Engineer: The target is an immunity protein 35 domain-containing protein from a Pseudonocardiaceae bacterium, possibly just one domain of it: MNLHVLDETLRRLGIPTTLVSLGSGVDSAWCVVPADSGSWEVYWLSQGTTYSHVVLDDEPTACYCLLGKLVYDQVLAGEFELPG

The starting binder is an antibody Fv: VH: QVQLPESGPRLVKPSETLSLTCSVSGESISSDDKNWTWIRQHPGKGLEWIGNINHEEETYYSPSLKTRLTISIDTSKNQFYLRLNSATAADTAVYYCARLSSGEEEKGRHPNAIGVWGQGTTVTVSS VL: DIVMTQSPLSLPVTPGEPASISCRSSQSYGFTFAKYIFDWYLQKPGQSPQLLIYLISWRASGVPDRFSGSGSGTYFTLKISRVEAEDVGVYYCMQTVQSPNTFGQGTKVEIK

The predicted pose of the binder on its target:
Amino acid sequence: MNLHVLDETLRRLGIPTTLVSLGSGVDSAWCVVPADSGSWEVYWLSQGTTYSHVVLDDEPTACYCLLGKLVYDQVLAGEFELPG
Amino acid sequence: QVQLPESGPRLVKPSETLSLTCSVSGESISSDDKNWTWIRQHPGKGLEWIGNINHEEETYYSPSLKTRLTISIDTSKNQFYLRLNSATAADTAVYYCARLSSGEEEKGRHPNAIGVWGQGTTVTVSS
Amino acid sequence: DIVMTQSPLSLPVTPGEPASISCRSSQSYGFTFAKYIFDWYLQKPGQSPQLLIYLISWRASGVPDRFSGSGSGTYFTLKISRVEAEDVGVYYCMQTVQSPNTFGQGTKVEIK
Repeated sequence: MNLHVLDETLRRLGIPTTLVSLGSGVDSAWCVVPADSGSWEVYWLSQGTTYSHVVLDDEPTACYCLLGKLVYDQVLAGEFELPG
Repeated sequence: QVQLPESGPRLVKPSETLSLTCSVSGESISSDDKNWTWIRQHPGKGLEWIGNINHEEETYYSPSLKTRLTISIDTSKNQFYLRLNSATAADTAVYYCARLSSGEEEKGRHPNAIGVWGQGTTVTVSS
Repeated sequence: DIVMTQSPLSLPVTPGEPASISCRSSQSYGFTFAKYIFDWYLQKPGQSPQLLIYLISWRASGVPDRFSGSGSGTYFTLKISRVEAEDVGVYYCMQTVQSPNTFGQGTKVEIK
């Protein structure tokens, strides 16, 4: 899992990628950003403030973290129906 | 203690620029995690967000006004400004300045909320 | 843009009775983290708006405990357990999760 595979996966799932920024911080988006230490950051950025900010050990982990958040958002919005 | 009086002309002619000043007292405009905000309310209507500026001069504008809108800040005067070009009668409203922050406390990753509002100033755009 | 839709738009109330106002967001991004940036404001007649509730359920300083907020996903509620005459005015919900920041249309609460 890397940024390219994440981007492709989101598009194939029909998840709006206009609210995602891969590799850099962009306002009104979920951001997945490499840090100088070799770690990776995931956060929502709004008007200069980061929300749900986490620092993760590597790129695959950061990509899985964001994918999980976005899939769960789709479930709660009724875009993905859960059996049962 | 924090106060946000608005000032500027109350009557603006069509096609001219609507210009307002918000004077911040009781707090430094250079505080972290603040978005200095303009909001308006048309006669008999609800609240409409116009835009924000922070102390690093990053701006966030309503898409419907963006092409005519400039918000600026002067930290030495502890003021921020609204400039709306090419005014029309549709810009007639009460204009509020406001502080968008985490309400009562502003540490860490506090979500933004508008805890301090100006008293509002009515601007009429008319011939 | 996130559209905030309030219901009802007009709410006549009898003093001493409960009241409830709802606000629905057009998008659900705010609930994937514990910090829904979602507020309620009251504009009393002739006054500037004032913050009532922030972060969905936290009362602003000086707000009586008869006001409570709740919600998750795209659906949020402000409740007044016992309406008082001073509670009249227009109530607005607001989100600041995504620029542009947006308000609901307002709910006018008045004594019937």

How does it sit?

Analyst: Numbering runs sequentially along each chain, not by an antibody scheme. In CDR-L1, light Phe33 lies against target Trp30, Trp44, Tyr51 and Ser52, while light Thr32 hydrogen-bonds to target Asp73 on a helix. The CDR-L3 backbone bonds to target strand residues Ser28, Trp44 and Ser46. Heavy Asn52, heavy Tyr60 and light Asn101 gather around Gln47 in a target loop.

All structures and outcomes here are computed predictions, not laboratory measurements. Each design is made from and compared with the best so far, called the reference.

Engineer: Would light Ser99 to Ala make the binder better?

Analyst: Probably not; it looks unchanged. This CDR-L3 residue gives up a backbone hydrogen bond to target Ser28 and rests against target Gln47 instead, perhaps an even trade. The start remains the reference.

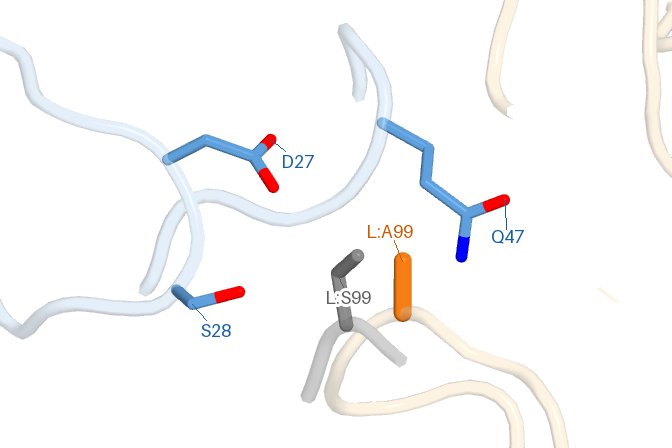
Light Ser99 to Ala near target Asp27, Ser28 and Gln47, with the old side chain gray, the new one orange and target residues blue. Here and below, any dashes link polar atoms that lie close in one sampled model; the text follows the consensus of the predictions, so the two can differ.

Engineer: Would heavy Tyr60 to Leu be expected to raise or lower binding?

Analyst: Lower it, most likely. The CDR-H2 tyrosine lies against target Gln47 and hydrogen-bonds to the backbone of target Gly48. Leucine may be a poor stand-in for its broad, flat ring, though this design cannot be placed reliably. Tyrosine stays.

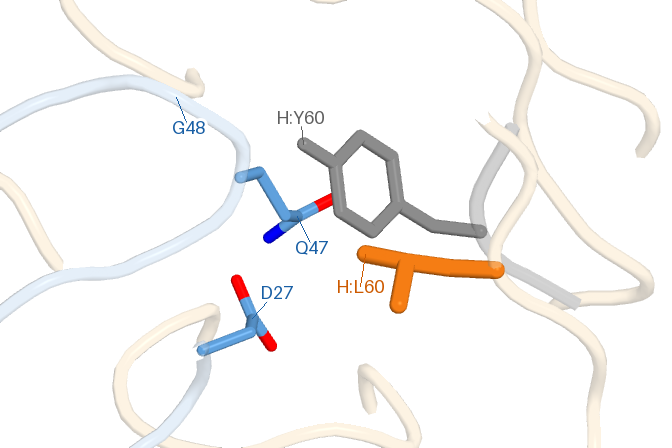
Heavy Tyr60 to Leu near target Asp27, Gln47 and Gly48.

Engineer: Does heavy Glu58 to Ser, with heavy Leu100 to Ser, strengthen predicted binding?

Analyst: No, it stays about the same. Heavy Glu58 only grazes target Gly48, and neither heavy Leu100 nor either serine holds a steady contact. Elsewhere, heavy Gly103 and Asn112 gain hydrogen bonds and light Phe33 meets target Asp73, without evident benefit. Neither substitution is kept.

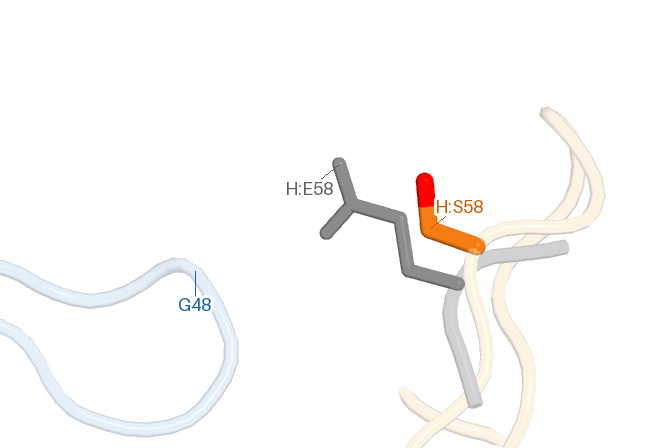
Heavy Glu58 to Ser near target Gly48.

Engineer: Would light Phe31 to Thr improve the binder?

Analyst: Probably not; it looks level with the reference. Both side chains lean on Leu76 in a target helix, suggesting that this contact does not need a large ring. Phenylalanine stays.

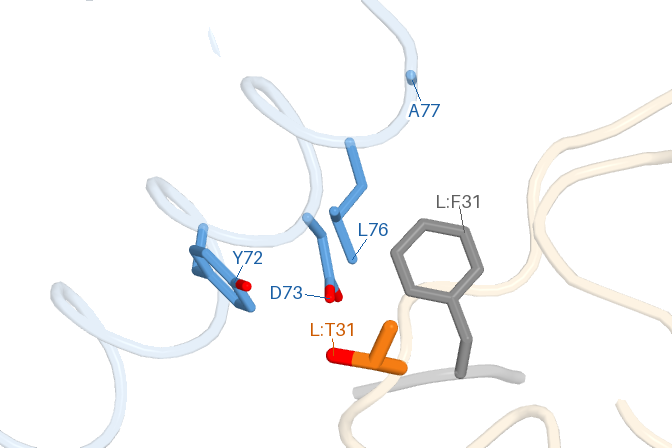
Light Phe31 to Thr near target Tyr72, Asp73, Leu76 and Ala77.

Engineer: Would light Thr32 to Tyr plus light Asn101 to Tyr raise or lower expected binding?

Analyst: Lower it, most likely. The original residues hydrogen-bond to target Asp73 and Gln47, respectively. Bulky tyrosines may not fit where these small polar groups do, but the new arrangement is uncertain and the blame cannot be divided. Both are dropped.

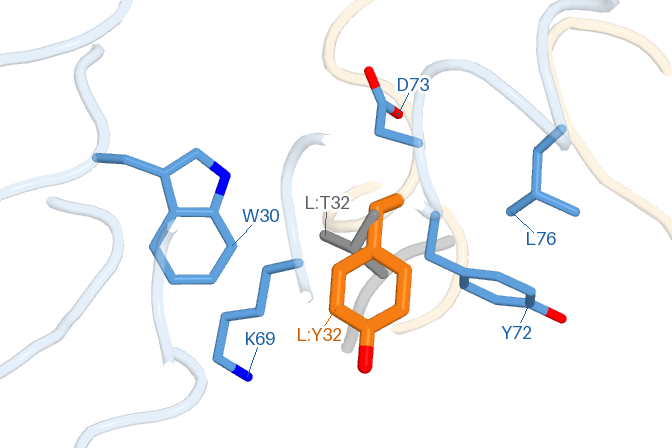
Light Thr32 to Tyr near target Trp30, Lys69, Tyr72, Asp73 and Leu76.

Engineer: Does heavy Asn35 to Arg strengthen modelled binding?

Analyst: No, it is about the same. The CDR-H1 asparagine hardly reaches target Gln47, whereas arginine lies along it and bonds to its backbone. The contacts do not explain why this brings no gain. The reference stands.

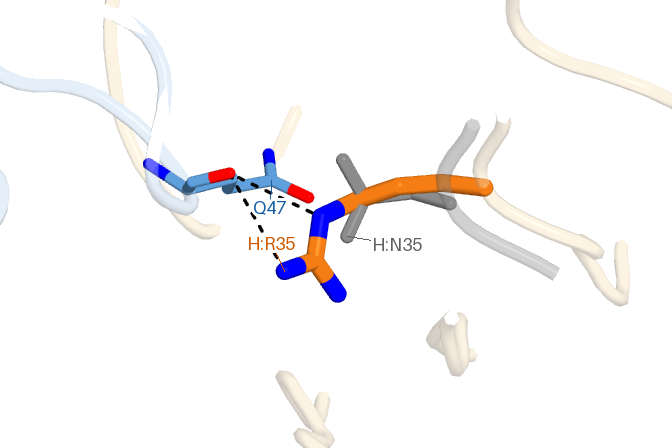
Heavy Asn35 to Arg near target Gln47.

Engineer: Would light Tyr29 to Ser make a better binder?

Analyst: Probably not; it looks unchanged. Tyrosine rests on target Leu19, while serine only brushes target Asp73 and Gln74. Light Gln98 also comes away from target Ser28. That packing seems dispensable here, but the substitution is not adopted.

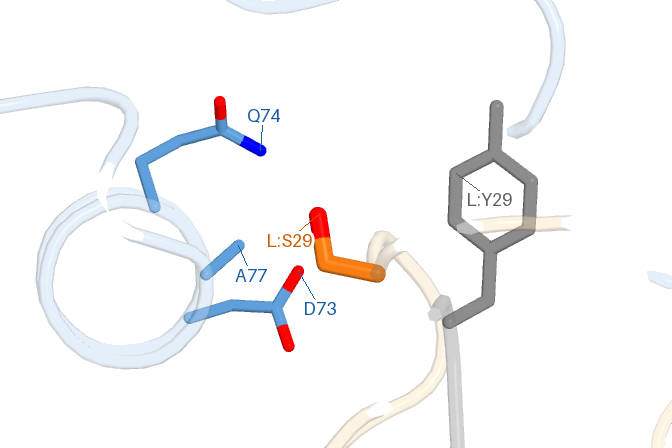
Light Tyr29 to Ser near target Asp73, Gln74 and Ala77, with the old binder overlaid on the new pose.

Engineer: Relative to the reference, would light Tyr29 to Arg with light Phe33 to Leu be expected to raise or lower binding?

Analyst: Raise it, most likely. Arginine leaves target Leu19 and just skims target Pro16 and Gln74. Leucine keeps target Trp30 and Trp44 but lets go of target Tyr51 and Ser52. Light Thr32 adds a backbone hydrogen bond to target Asp73, while light Gln98 loses its packing on target Ser28. A smaller hydrophobic side chain may let the loop settle better, though neither substitution is tested alone. This design becomes the reference.

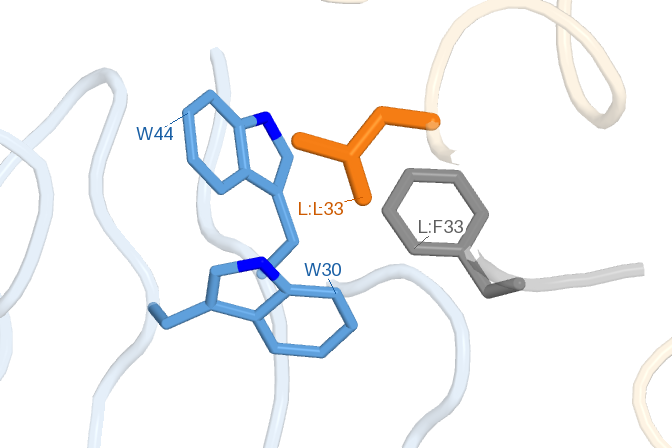
Light Phe33 to Leu near target Trp30 and Trp44, with the old binder overlaid on the new pose.

Engineer: Does heavy Asn52 to Thr, with heavy Tyr60 to His, strengthen predicted binding?

Analyst: No, it gets much weaker. In the reference, the asparagine hydrogen-bonds to target Gln47 and the tyrosine covers target Asp27 and Gln47. Changing both may undo the fit around that glutamine, but no dependable structure emerges to show it. Neither is kept.

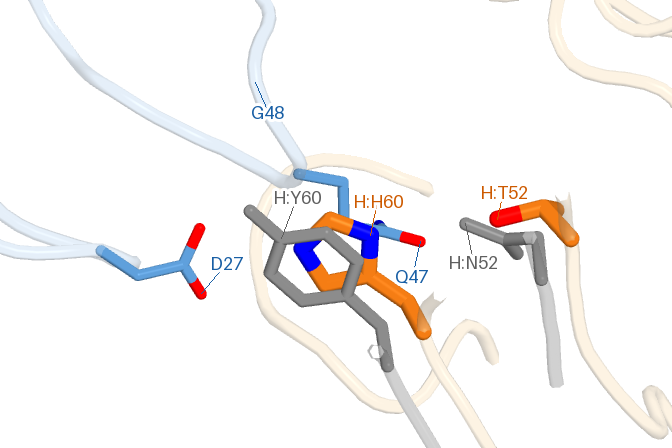
Heavy Asn52 to Thr and Tyr60 to His near target Asp27, Gln47 and Gly48.

Engineer: Would light Phe31 to Ser make the binder better?

Analyst: Probably not; it looks much the same. Phenylalanine now only grazes target Asp73, and serine lightly touches that residue and target Leu76. Light Thr32 loses a hydrogen bond to target Asp73 at no clear cost. The reference stands.

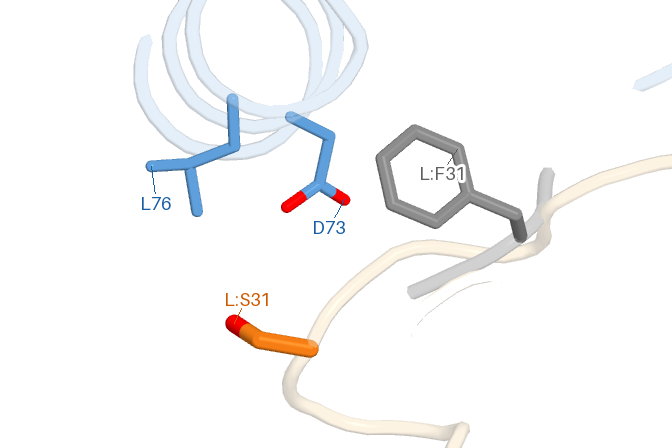
Light Phe31 to Ser near target Asp73 and Leu76, with the old binder overlaid on the new pose.

Engineer: Would heavy Ser102 to Arg plus light Ser99 to Thr raise or lower expected binding?

Analyst: Raise it, most likely. In CDR-H3, arginine gives up serine's hydrogen bond to target Thr49 and lies across target Gly48 and Thr49. The light-chain threonine keeps the backbone bond to target Ser28, adds hydrogen bonds to target Asp27 and Ser28, and nestles against target Gln47. Having both a hydroxyl and a methyl plausibly suits that spot, but the credit belongs to the pair. Both enter the reference.

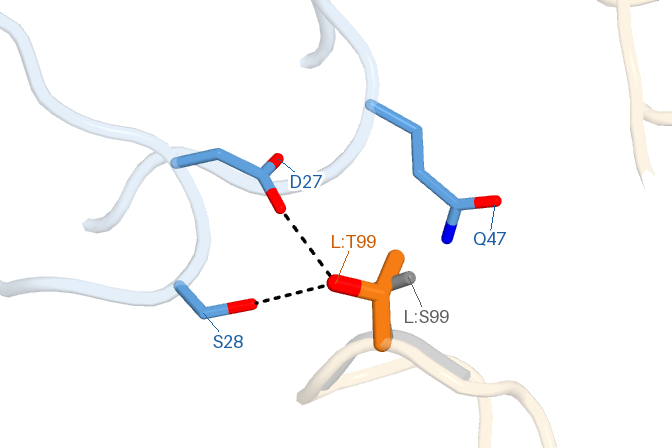
Light Ser99 to Thr near target Asp27, Ser28 and Gln47.

Engineer: Does light Gly30 to Leu strengthen computed binding?

Analyst: Yes, it is predicted to. Glycine scarcely meets target Asp73, whereas leucine reaches target Trp44, probably helping by covering its hydrophobic ring. Light Arg29 also settles against target Glu79, although packing is lost between heavy Arg102 and target Thr49 and between light Val97 and target Trp44. Leucine is carried forward.

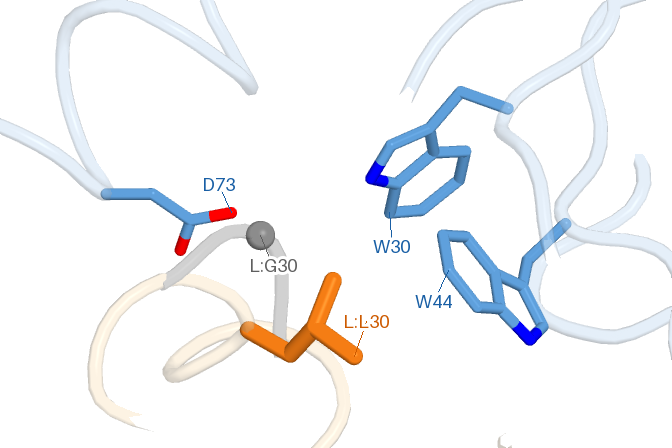
Light Gly30 to Leu near target Trp30, Trp44 and Asp73, with the old binder overlaid on the new pose.

Engineer: Would heavy Tyr60 to Phe improve the binder?

Analyst: Probably not; it looks unchanged. Both rings sit against target Asp27 and Gln47. Given the earlier setback with leucine at this position, the ring seems to matter more than the hydroxyl. Tyrosine stays.

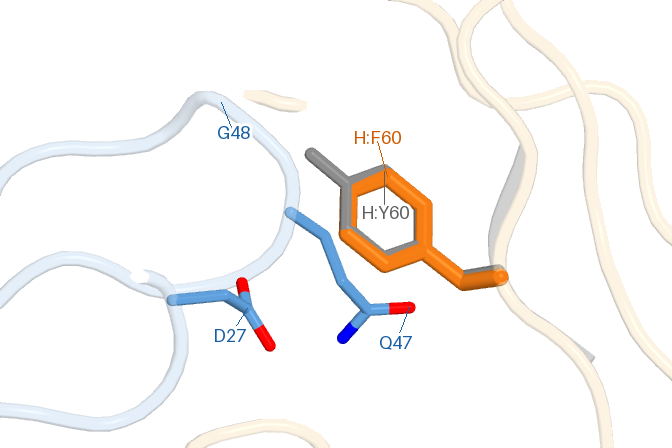
Heavy Tyr60 to Phe near target Asp27, Gln47 and Gly48.

Engineer: Would light Tyr36 to Ile be expected to raise or lower binding?

Analyst: Raise it, most likely. The old ring lies against target Tyr51, while isoleucine has no lasting target contact, and light Val97 also leaves target Tyr51. However, heavy Arg102 now hydrogen-bonds to target Tyr51 and to both the side chain and backbone of target Ser46. The gain may be indirect, with removal of the ring making room for the arginine. This is the new reference.

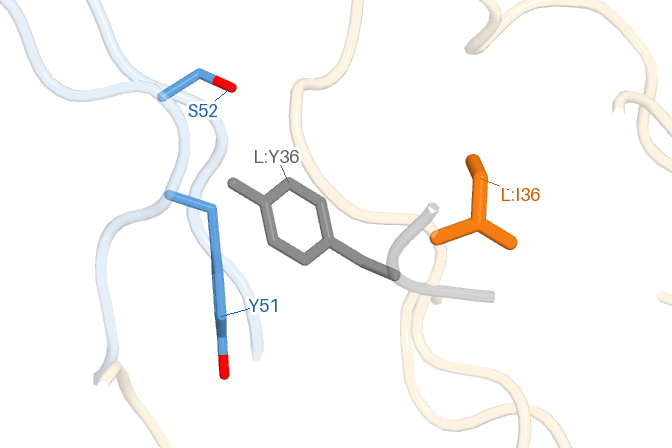
Light Tyr36 to Ile near target Tyr51 and Ser52.

Engineer: Does light Leu33 to Tyr strengthen predicted binding?

Analyst: No, it gets weaker. Leucine fits against target Trp30, Trp44 and Tyr51, but tyrosine only skims target Trp30, Ser52, Lys69 and Asp73. Hydrogen bonds from heavy Arg102 to the target Ser46 backbone and from the light Phe31 backbone to target Asp73 disappear, and light Arg29 leaves target Leu19. A longer, polar-tipped ring may unseat the loop from this aromatic patch. Leucine stays.

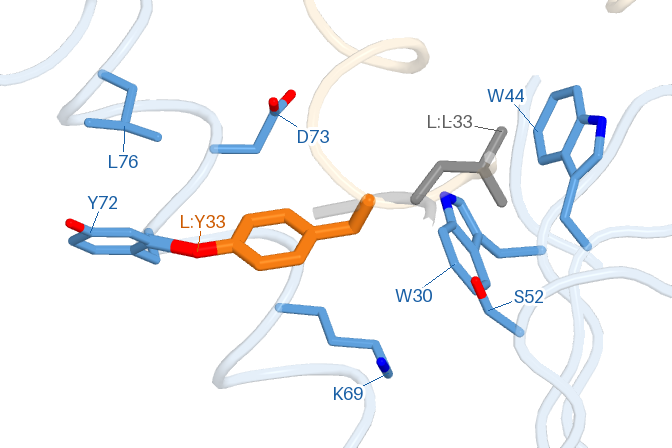
Light Leu33 to Tyr near target residues including Trp30, Trp44, Ser52, Lys69 and Asp73.

Engineer: Would heavy Asn112 to Tyr with light Leu30 to Met make the binder better?

Analyst: Probably not; it looks far worse. The CDR-H3 tyrosine still touches target Tyr51 but lacks asparagine's hydrogen bond to it. Methionine leaves target Trp44 and merely brushes target Asp73. Heavy Arg102 loses its bonds to target Ser46 and Tyr51, turning to the backbone of target Thr50. Either substitution or both could be responsible, and neither is kept.

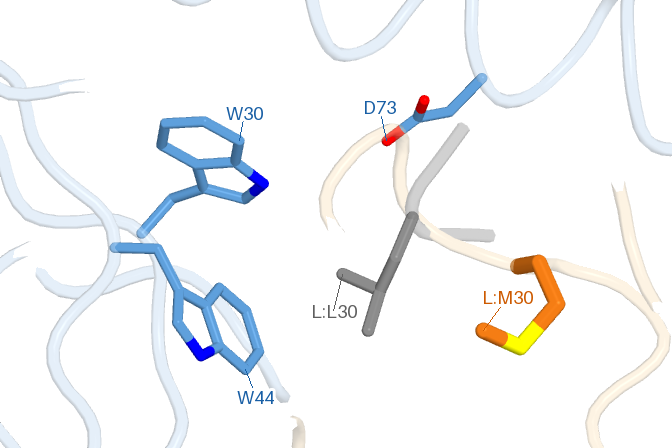
Light Leu30 to Met near target Trp30, Trp44 and Asp73.

Engineer: Which design is best overall?

Analyst: The one combining heavy Ser102 to Arg with light Tyr29 to Arg, Gly30 to Leu, Phe33 to Leu, Tyr36 to Ile and Ser99 to Thr. It is predicted to be far better than the start, with a confidently modelled interface that includes a salt bridge from light Arg29 to target Glu79.

Its sequence is: VH: QVQLPESGPRLVKPSETLSLTCSVSGESISSDDKNWTWIRQHPGKGLEWIGNINHEEETYYSPSLKTRLTISIDTSKNQFYLRLNSATAADTAVYYCARLSRGEEEKGRHPNAIGVWGQGTTVTVSS VL: DIVMTQSPLSLPVTPGEPASISCRSSQSRLFTLAKIIFDWYLQKPGQSPQLLIYLISWRASGVPDRFSGSGSGTYFTLKISRVEAEDVGVYYCMQTVQTPNTFGQGTKVEIK

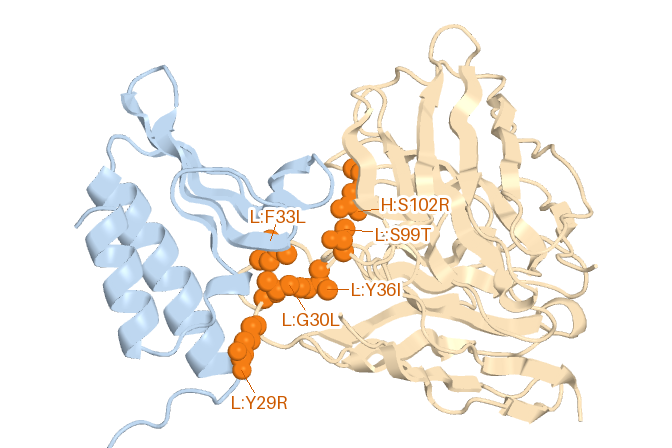
The final complex, with the target pale blue, the binder pale orange and side chains that differ from the start as orange spheres.

Engineer: What does this target want from a binder?

Analyst: The predictions favor medium-sized hydrophobic side chains on the target's aromatic patch: light Leu30 on target Trp44, and light Leu33 on target Trp30, Trp44 and Tyr51. Around target Gln47, they favor tyrosine or phenylalanine at heavy position 60, alongside compact polar residues in heavy Asn52, light Thr99 and light Asn101. Light Thr32 holds target Asp73, heavy Arg102 bonds to target Ser46 and Tyr51, and heavy Asn112 also bonds to that tyrosine. These polar preferences come largely from paired substitutions, so they are less certain individually.

Light position 31 tolerates smaller residues, and light position 36 does better with isoleucine than tyrosine despite losing its contact. The predictions argue against tyrosine at light position 33, leucine at heavy position 60 and, more tentatively, bulky rings in place of the small hydrogen-bonding residues.